The target is a HicB family protein from Bacillota, or possibly one domain of it. The site is a set of beta strands and adjoining loops, where acidic side chains lie alongside polar and hydrophobic ones.

Target sequence: MISSLMEYNGYHAKVEFDQEDQIFIGLVLGINDSLNFHGESVKELTQSMHDCIDNYFDYCKKIGKEPERDFHKA

Starting binder, a 118-residue nanobody (VHH): ELQLVESGGGLVQAGGSLTVSCAASGRIGFIPRNGWSRQAPGKERELVAVISLRKRTKYADTVKGRFTISRDNAKNTLYLQMNSLKPEDTAMYYCAAGNLSKDDFKYWGQGTQVTVSG

Computed backbone of the complex, before any changes:
């Protein structure tokens, strides 16, 4: 299992490779909301992360919620 | 936050069939791992079936060949088709979802009761 951190817009995510499905899956860390994304390549995975987080901001705006931020980052 | 709501439980005679459903809502993104678990009174929860993002499935030995897990991504709905039901299948059936393909399930529904008589 290879785990690495990605960063976008102040968020960090860990990445796993699912050997059975042959796909990368990422999960945003340090927040209670569940934000995940996937891709078959690094390029796809990166775009998925950006889309996931951008969609999260749109969702929060729509329902009047402040987007959560990583509680342990400075 | 992701919410899961089961439906479709009920009373069925031994040898019969039943489909239970699980609707997912409030979710941003996708669900990389879904499953069904069951718990009979006085027993520990038993994982019955799991399905991955790419629809690979695994089943408990006690239900193999009789139960089929499936997922409709367009409706965000998980199904469990249960055939050849036995009284031993009587349990509360819980829908589950995970954030990663390897993590334990993080989200659970409130359950739907399946009762097999005869």
């Amino acid at each position: 299992m290879i785990s690495s951190l990605m960063e976008y817009n102040g968020y960090h995510a860990k990445v796993e490779f699912d050997q059975e499905d042959q796909i990368f899956i990422g999960l945003v860390l340090g927040i209670n909301d569940s934000l995940n994304f996937h891709g078959e390549s690094v390029k796809e995975l990166t775009q998925s992360m950006h889309d996931c987080i951008d969609n999260y901001f749109d969702y929060c705006k729509k329902i009047g919620k402040e987007p959560e931020r990583d509680f342990h980052k400075a | 936050e992701l919410q899961l709501v089961e439906s479709g439980g009920g009373l069925v005679q031994a040898g019969g069939s039943l489909t239970v459903s699980c609707a997912a809502s409030g979710r941003i993104g996708f669900i990389p791992r879904n499953g069904w678990s069951r718990q009979a009174p006085g027993k520990e929860r038993e994982l019955v079936a799991v399905i991955s993002l790419r629809k690979r499935t695994k089943y408990a030995d006690t239900v193999k060949g009789r139960f089929t897990i499936s997922r409709d991504n367009a409706k965000n709905t998980l199904y469990l088709q249960m055939n050849s039901l036995k009284p031993e299948d009587t349990a509360m059936y819980y829908c589950a979802a995970g954030n990663l393909s390897k993590d334990d399930f993080k989200y659970w529904g409130q359950g739907t009761q399946v009762t097999v008589s005869g």

Numbering is sequential along each chain rather than by an antibody scheme, and residues are the binder's unless labelled as the target's. All structures and binding effects here are computed, and only experiments could confirm them. Each step is built on and compared with the baseline, meaning the best design so far.

Step 1 combines p.Phe30Val in CDR1 with p.Arg54Lys and p.Lys58Arg in CDR2. Phe30 lies against target Asn36, Phe37 and His38, Arg54 engages target Asp21 and Glu40, and Lys58 pairs with target Glu20. In this variant, the predicted hold on the target is stronger, so it becomes the baseline. Val30 touches only target Asn36, while both CDR2 replacements keep their salt bridges. The pose shifts, and Arg33 in CDR1 now pairs with target Asp18 and Glu20. That may explain the gain, though no single mutation can be credited.

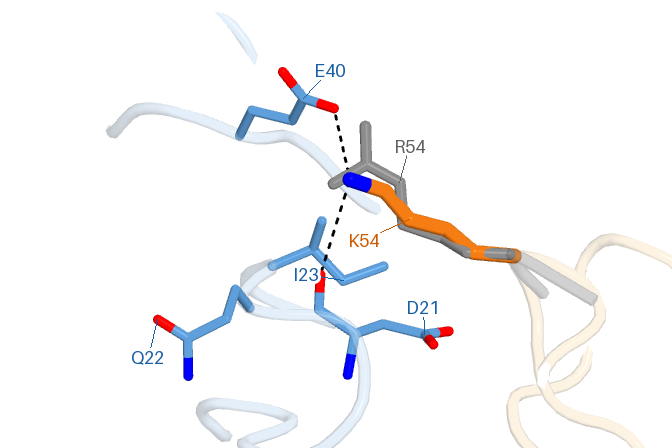
Close-up of p.Arg54Lys, with the old side chain in gray, the new one in orange, and target Asp21, Gln22, Ile23 and Glu40 in blue. Here and below, any dashes link polar atoms that lie close in one sampled model; a bond that most other predictions lack is treated as absent in the text.

Step 2 tries p.Val30Tyr, p.Ser52Ala and p.Arg58His. Val30 touches target Asn36, Ser52 in CDR2 hydrogen-bonds to target Asp21, and Arg58 pairs with target Glu20. With these mutations, the modelled hold loosens sharply. No reliable pose emerges, but losing a hydroxyl and a dependable positive charge beside an acidic loop is a plausible cause.

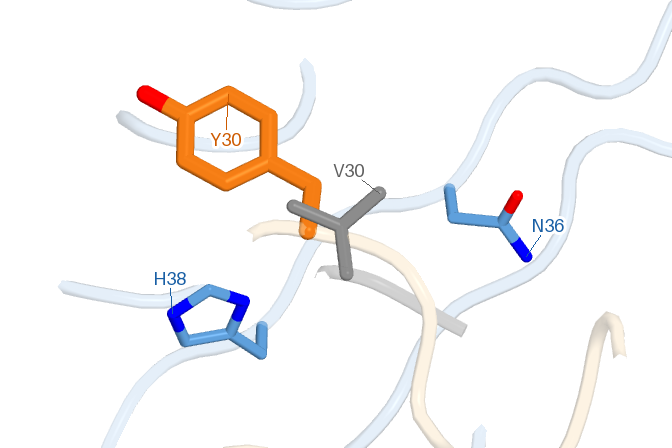
The p.Val30Tyr mutation beside target Asn36 and His38.

Step 3 makes p.Ser52Lys, p.Arg56Tyr and p.Arg58Pro, all in CDR2. Ser52 and Arg58 contact target Asp21 and Glu20 respectively, and Arg56 reaches both. Together, the mutations greatly impair predicted binding. The binder cannot be placed with confidence. Lysine may fit poorly in the serine's space, and proline could distort the backbone as well as removing a charge.

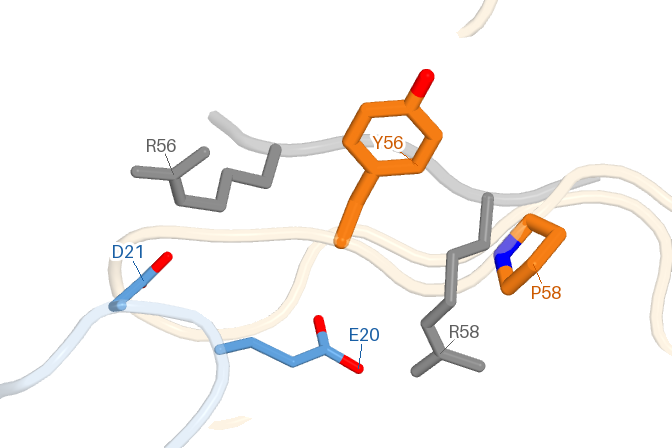
The p.Arg56Tyr and p.Arg58Pro mutations, overlaid on the baseline pose near target Glu20 and Asp21.

Step 4 brings p.Ser52Ile, p.Leu53Arg and p.Arg56Ser. All the old residues engage target Asp21, Leu53 through its backbone while it also rests on target Ile23 and His38. In this variant, the computed hold is much weaker. There is no trustworthy pose to inspect, but isoleucine cannot supply serine's hydrogen bond, and arginine may suit leucine's partly hydrophobic spot badly.

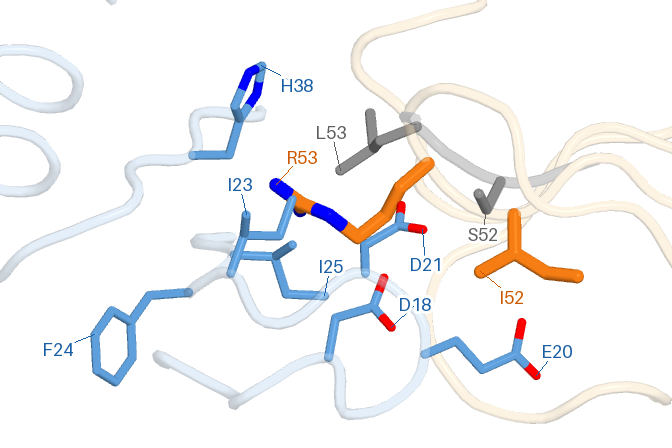
The p.Leu53Arg and p.Ser52Ile mutations on the baseline pose, near target Asp21, Ile23 and His38.

Step 5 introduces p.Ser52Asp and p.Arg58Asp, opposite target Asp21 and Glu20, plus p.Leu100Ile in CDR3, where leucine lies against target Glu16, Asp18 and Ile25. With these, the predicted hold loosens greatly. The placement is uncertain, but repulsion between the new carboxylates and the acidic loop seems likely.

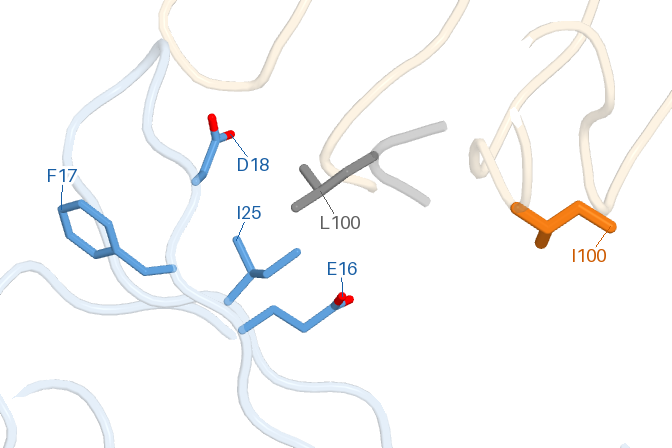
The p.Leu100Ile mutation on the baseline pose, with target Glu16, Phe17, Asp18 and Ile25.

Step 6 tests p.Ile28Thr and p.Pro32Val in CDR1 with p.Arg56Ser. Ile28 has no consistent partner, Pro32 sits on target Ile25, and Arg56 engages target Glu20 and Asp21. These mutations have essentially no effect on predicted binding, and the baseline stays. In a shifted pose, Thr28 remains free, Val32 keeps the proline's contact and Ser56 hydrogen-bonds to target Glu20. The salt bridge from position 56 appears dispensable here, perhaps offset by new CDR1 contacts.

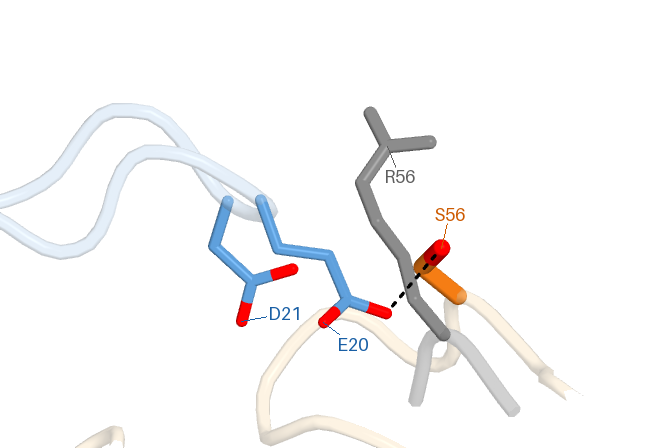
The p.Arg56Ser mutation next to target Glu20 and Asp21.

Step 7 combines p.Pro32Asn, p.Leu53Arg and p.Leu100Ile. Pro32 and Leu100 both touch target Ile25, and Leu53 covers target Ile23 and His38. In this variant, the modelled hold is far weaker. No convincing pose results, possibly because polar side chains replace the nonpolar cover over the target's isoleucines.

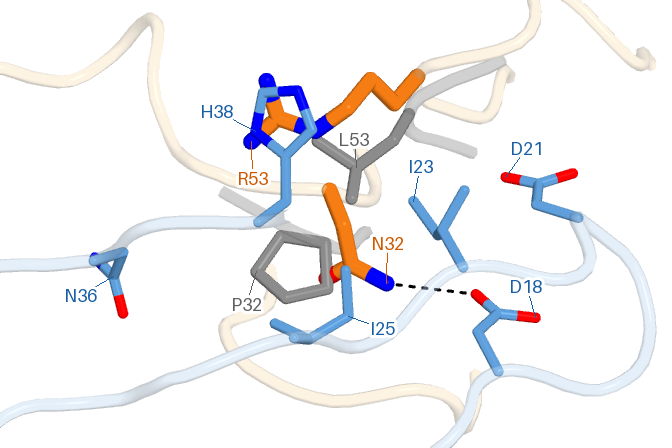
The p.Leu53Arg and p.Pro32Asn mutations near target Ile23, Ile25, Asn36 and His38.

Step 8 makes p.Ser52Thr, p.Arg58Lys and p.Lys106Asp. Ser52 and Arg58 contact target Asp21 and Glu20, while Lys106 in CDR3 grazes target Ile31. With these mutations, the predicted hold loosens. Thr52 and Lys58 keep the same interactions, and Asp106 has no lasting contact. The pose shifts, trading some CDR3 contacts for CDR1 ones, but the contacts do not clearly explain the loss.

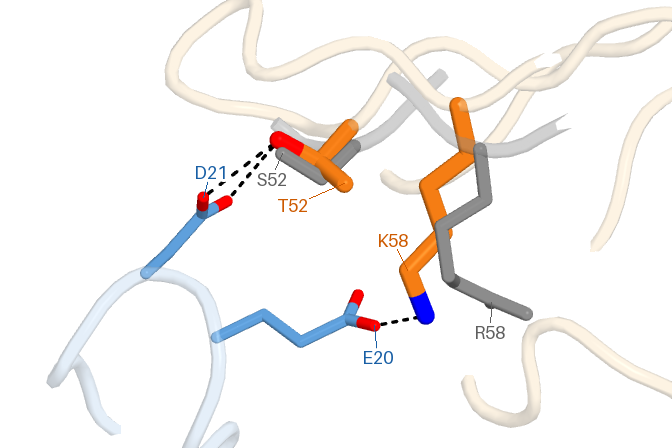
The p.Ser52Thr and p.Arg58Lys mutations with target Glu20 and Asp21.

Step 9 tries p.Ile31Arg, p.Pro32Ile, p.Ser52Arg and p.Leu100Val. The binder's Ile31 brushes target Ser34 and Asn36, Pro32 and Leu100 meet target Ile25, and Ser52 bonds to target Asp21. The set severely impairs computed binding and leaves no dependable pose. Crowding at position 52 is one possibility among several.

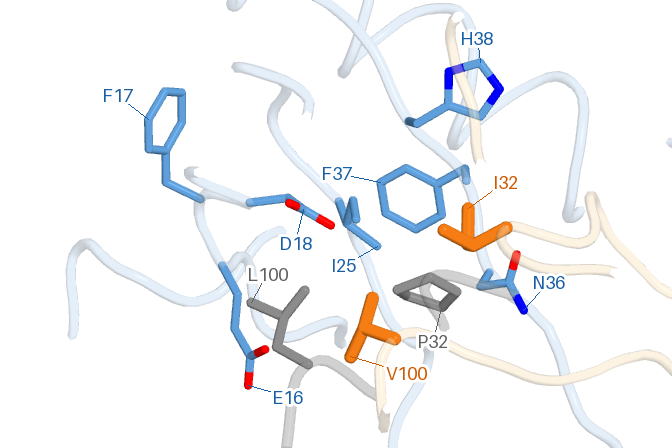
The p.Leu100Val and p.Pro32Ile mutations near target Glu16, Asp18, Ile25 and Asn36.

Step 10 brings p.Lys54Tyr, p.Leu100Tyr and p.Lys106Gln. Lys54 engages target Asp21 and Glu40, Leu100 contacts target Glu16, Asp18 and Ile25, and Lys106 skims target Ile31. In this variant, the expected hold is much weaker. The geometry is unresolved, but tyrosine cannot keep the salt bridge to target Glu40, and the rings may be hard to accommodate.

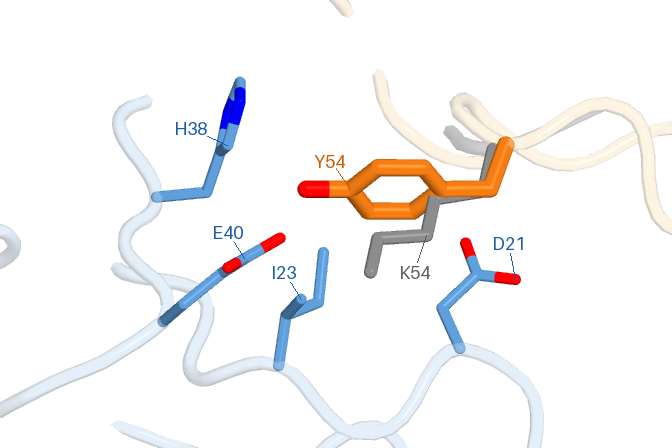
The p.Lys54Tyr mutation on the baseline pose, with target Asp21, Ile23, His38 and Glu40.

Step 11 joins p.Pro32Val to p.Asn99Arg, p.Leu100Arg and p.Ser101Ala in CDR3. Pro32 and Leu100 touch target Ile25, Asn99 and Leu100 contact target Glu16, and Ser101 has no consistent partner. With these mutations, the predicted hold tightens, and all four enter the baseline. The pose shifts, with Val32 still on target Ile25. Arg99 hydrogen-bonds to target Ser34, and the backbones of Arg99 and Ala101 bond to target Asn36 and Glu16 respectively. Arg100 lies on target Leu27 and forms a salt bridge with target Glu16, despite the like charge of target Lys14 nearby. Arginine's long chain and polar tip probably suit this mixed surface, although the mutations cannot be separated.

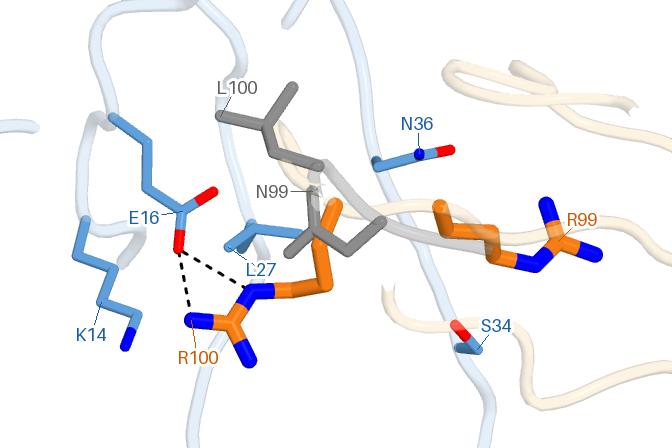
The p.Leu100Arg and p.Asn99Arg mutations, with the old binder overlaid on the new pose, near target Lys14, Glu16, Leu27, Ser34 and Asn36.

Step 12 tests p.Asn34Met, p.Arg56Thr and p.Arg99Gly. Asn34 in CDR1 has no regular contact, Arg56 engages target Glu20 and Asp21, and Arg99 lies along target Ser34 and Asn36. In this binder, the mutations greatly impair predicted binding. No reliable pose is found. Glycine removes the side-chain contacts and may also make CDR3 too flexible.

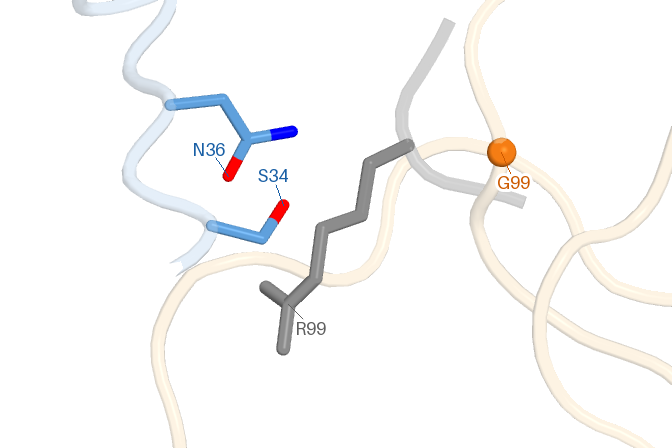
The p.Arg99Gly mutation on the baseline pose, beside target Ser34 and Asn36.

Step 13 makes p.Arg58Lys, p.Arg99Asn and p.Arg100Gly. Arg58 pairs with target Glu20, Arg99 contacts target Ser34 and Asn36, and Arg100 contacts target Glu16 and Leu27. In this variant, the modelled hold is far weaker. Lys58 and Asn99 preserve the polar interactions, whereas Gly100 hardly reaches the target. That makes the loss of Arg100's charge and packing the leading suspect.

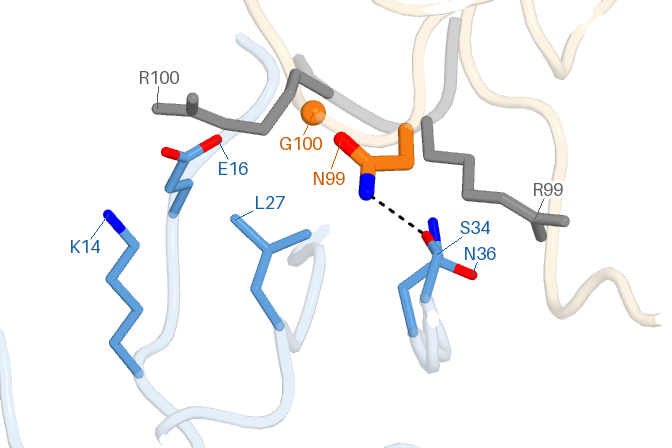
The p.Arg99Asn and p.Arg100Gly mutations near target Glu16, Leu27, Ser34 and Asn36.

Step 14 combines p.Arg27Ser, p.Arg99Thr and p.Ala101Asn. Arg27 in CDR1 and Arg99 both hydrogen-bond to target Ser34, and Ala101 contacts target Glu16 and Asp18. With these, the computed hold loosens. Ser27 loses contact, Thr99 keeps only its backbone bond to target Asn36, and Asn101 bonds to the backbone of target Phe17. Letting go of target Ser34 may outweigh the contacts gained.

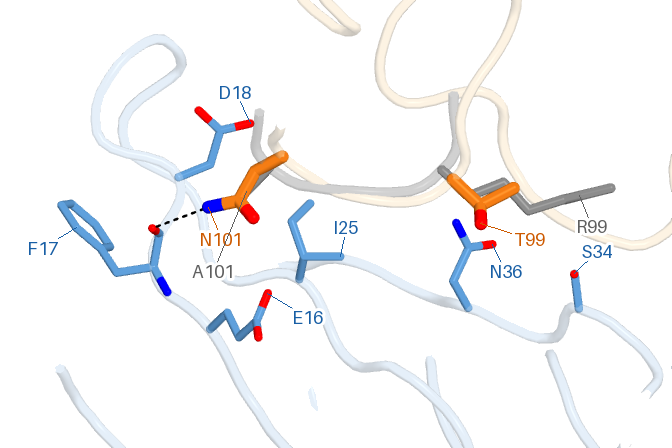
The p.Arg99Thr and p.Ala101Asn mutations near target Phe17, Asp18, Ser34 and Asn36.

Step 15 tries p.Val30Ala, p.Arg58Tyr and p.Tyr107Phe. Val30 now rests on target Asn36, Phe37 and His38, Arg58 pairs with target Glu20, and Tyr107 in CDR3 grazes target Ser34. These mutations strongly impair predicted binding. Ala30 reaches only target Asn36, Tyr58 merely brushes target Glu20, and Phe107 makes no lasting contact. The missing salt bridge and reduced packing could both contribute.

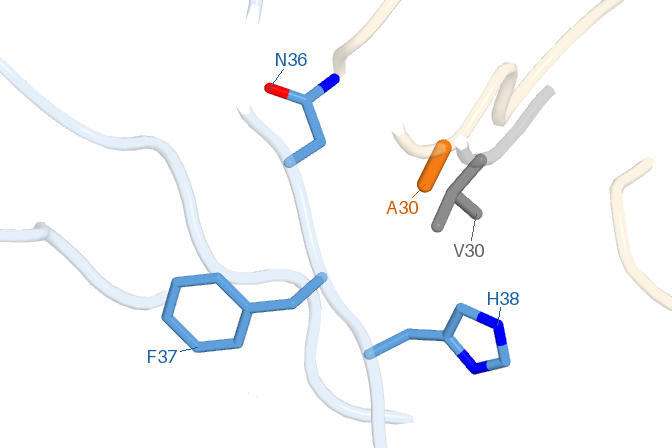
The p.Val30Ala mutation with target Asn36, Phe37 and His38.

Step 16 introduces p.Gly29Ser, p.Val30Leu, p.Arg33Tyr and p.Lys54Leu. Gly29 skims target Asn36 and Val30 lies along that strand. Arg33 pairs with target Asp18 and Glu20, and Lys54 with target Glu40. In this variant, the predicted hold is much weaker. No credible pose remains, plausibly because those acidic residues lose positive partners.

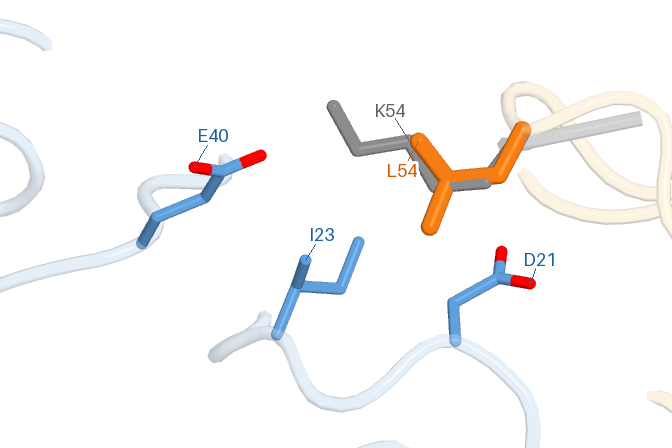
The p.Lys54Leu mutation on the baseline pose, with target Asp21, Ile23 and Glu40.

The best design overall comes from step 11 and carries p.Phe30Val, p.Pro32Val, p.Arg54Lys, p.Lys58Arg, p.Asn99Arg, p.Leu100Arg and p.Ser101Ala. It is predicted to bind far better than the starting nanobody, with moderate confidence in the modelled interface.

Final sequence: ELQLVESGGGLVQAGGSLTVSCAASGRIGVIVRNGWSRQAPGKERELVAVISLKKRTRYADTVKGRFTISRDNAKNTLYLQMNSLKPEDTAMYYCAAGRRAKDDFKYWGQGTQVTVSG

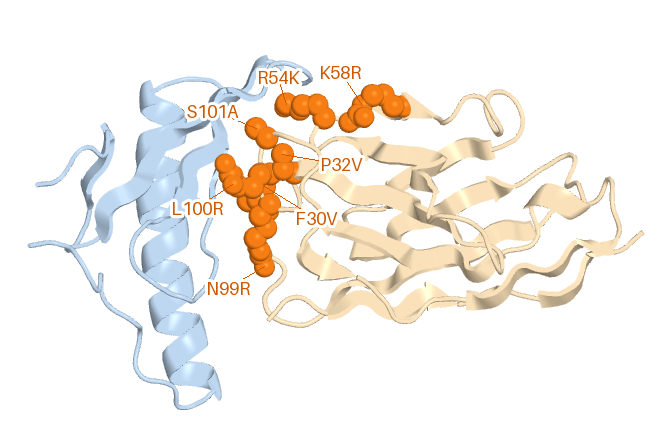
The whole final complex, with the target in pale blue, the binder in pale orange and the side chains that differ from the start as orange spheres.

Because mutations always come in groups here, preferences at single positions are inferences. Above all, the predictions favor positive side chains facing the target's acids: Arg33 at target Asp18 and Glu20, Lys54 at target Glu40, Arg58 at target Glu20, and Arg100 at target Glu16. Arg56 joins this network, though serine is tolerated there in one combination. They also favor a small hydrogen-bonding Ser52 at target Asp21, and Arg27 and Arg99 reaching target Ser34. Along the strands, modest nonpolar side chains fit: Val30 over target Asn36 to His38, Val32 or proline on target Ile25, Leu53 on target Ile23 and His38, and Ala101 against target Asp18.

The predictions argue against combinations that replace Ser52, put acids opposite the acidic loop, place arginine at position 53, swap the salt-bridging residues for tyrosine, or cut the CDR3 arginines back to glycine.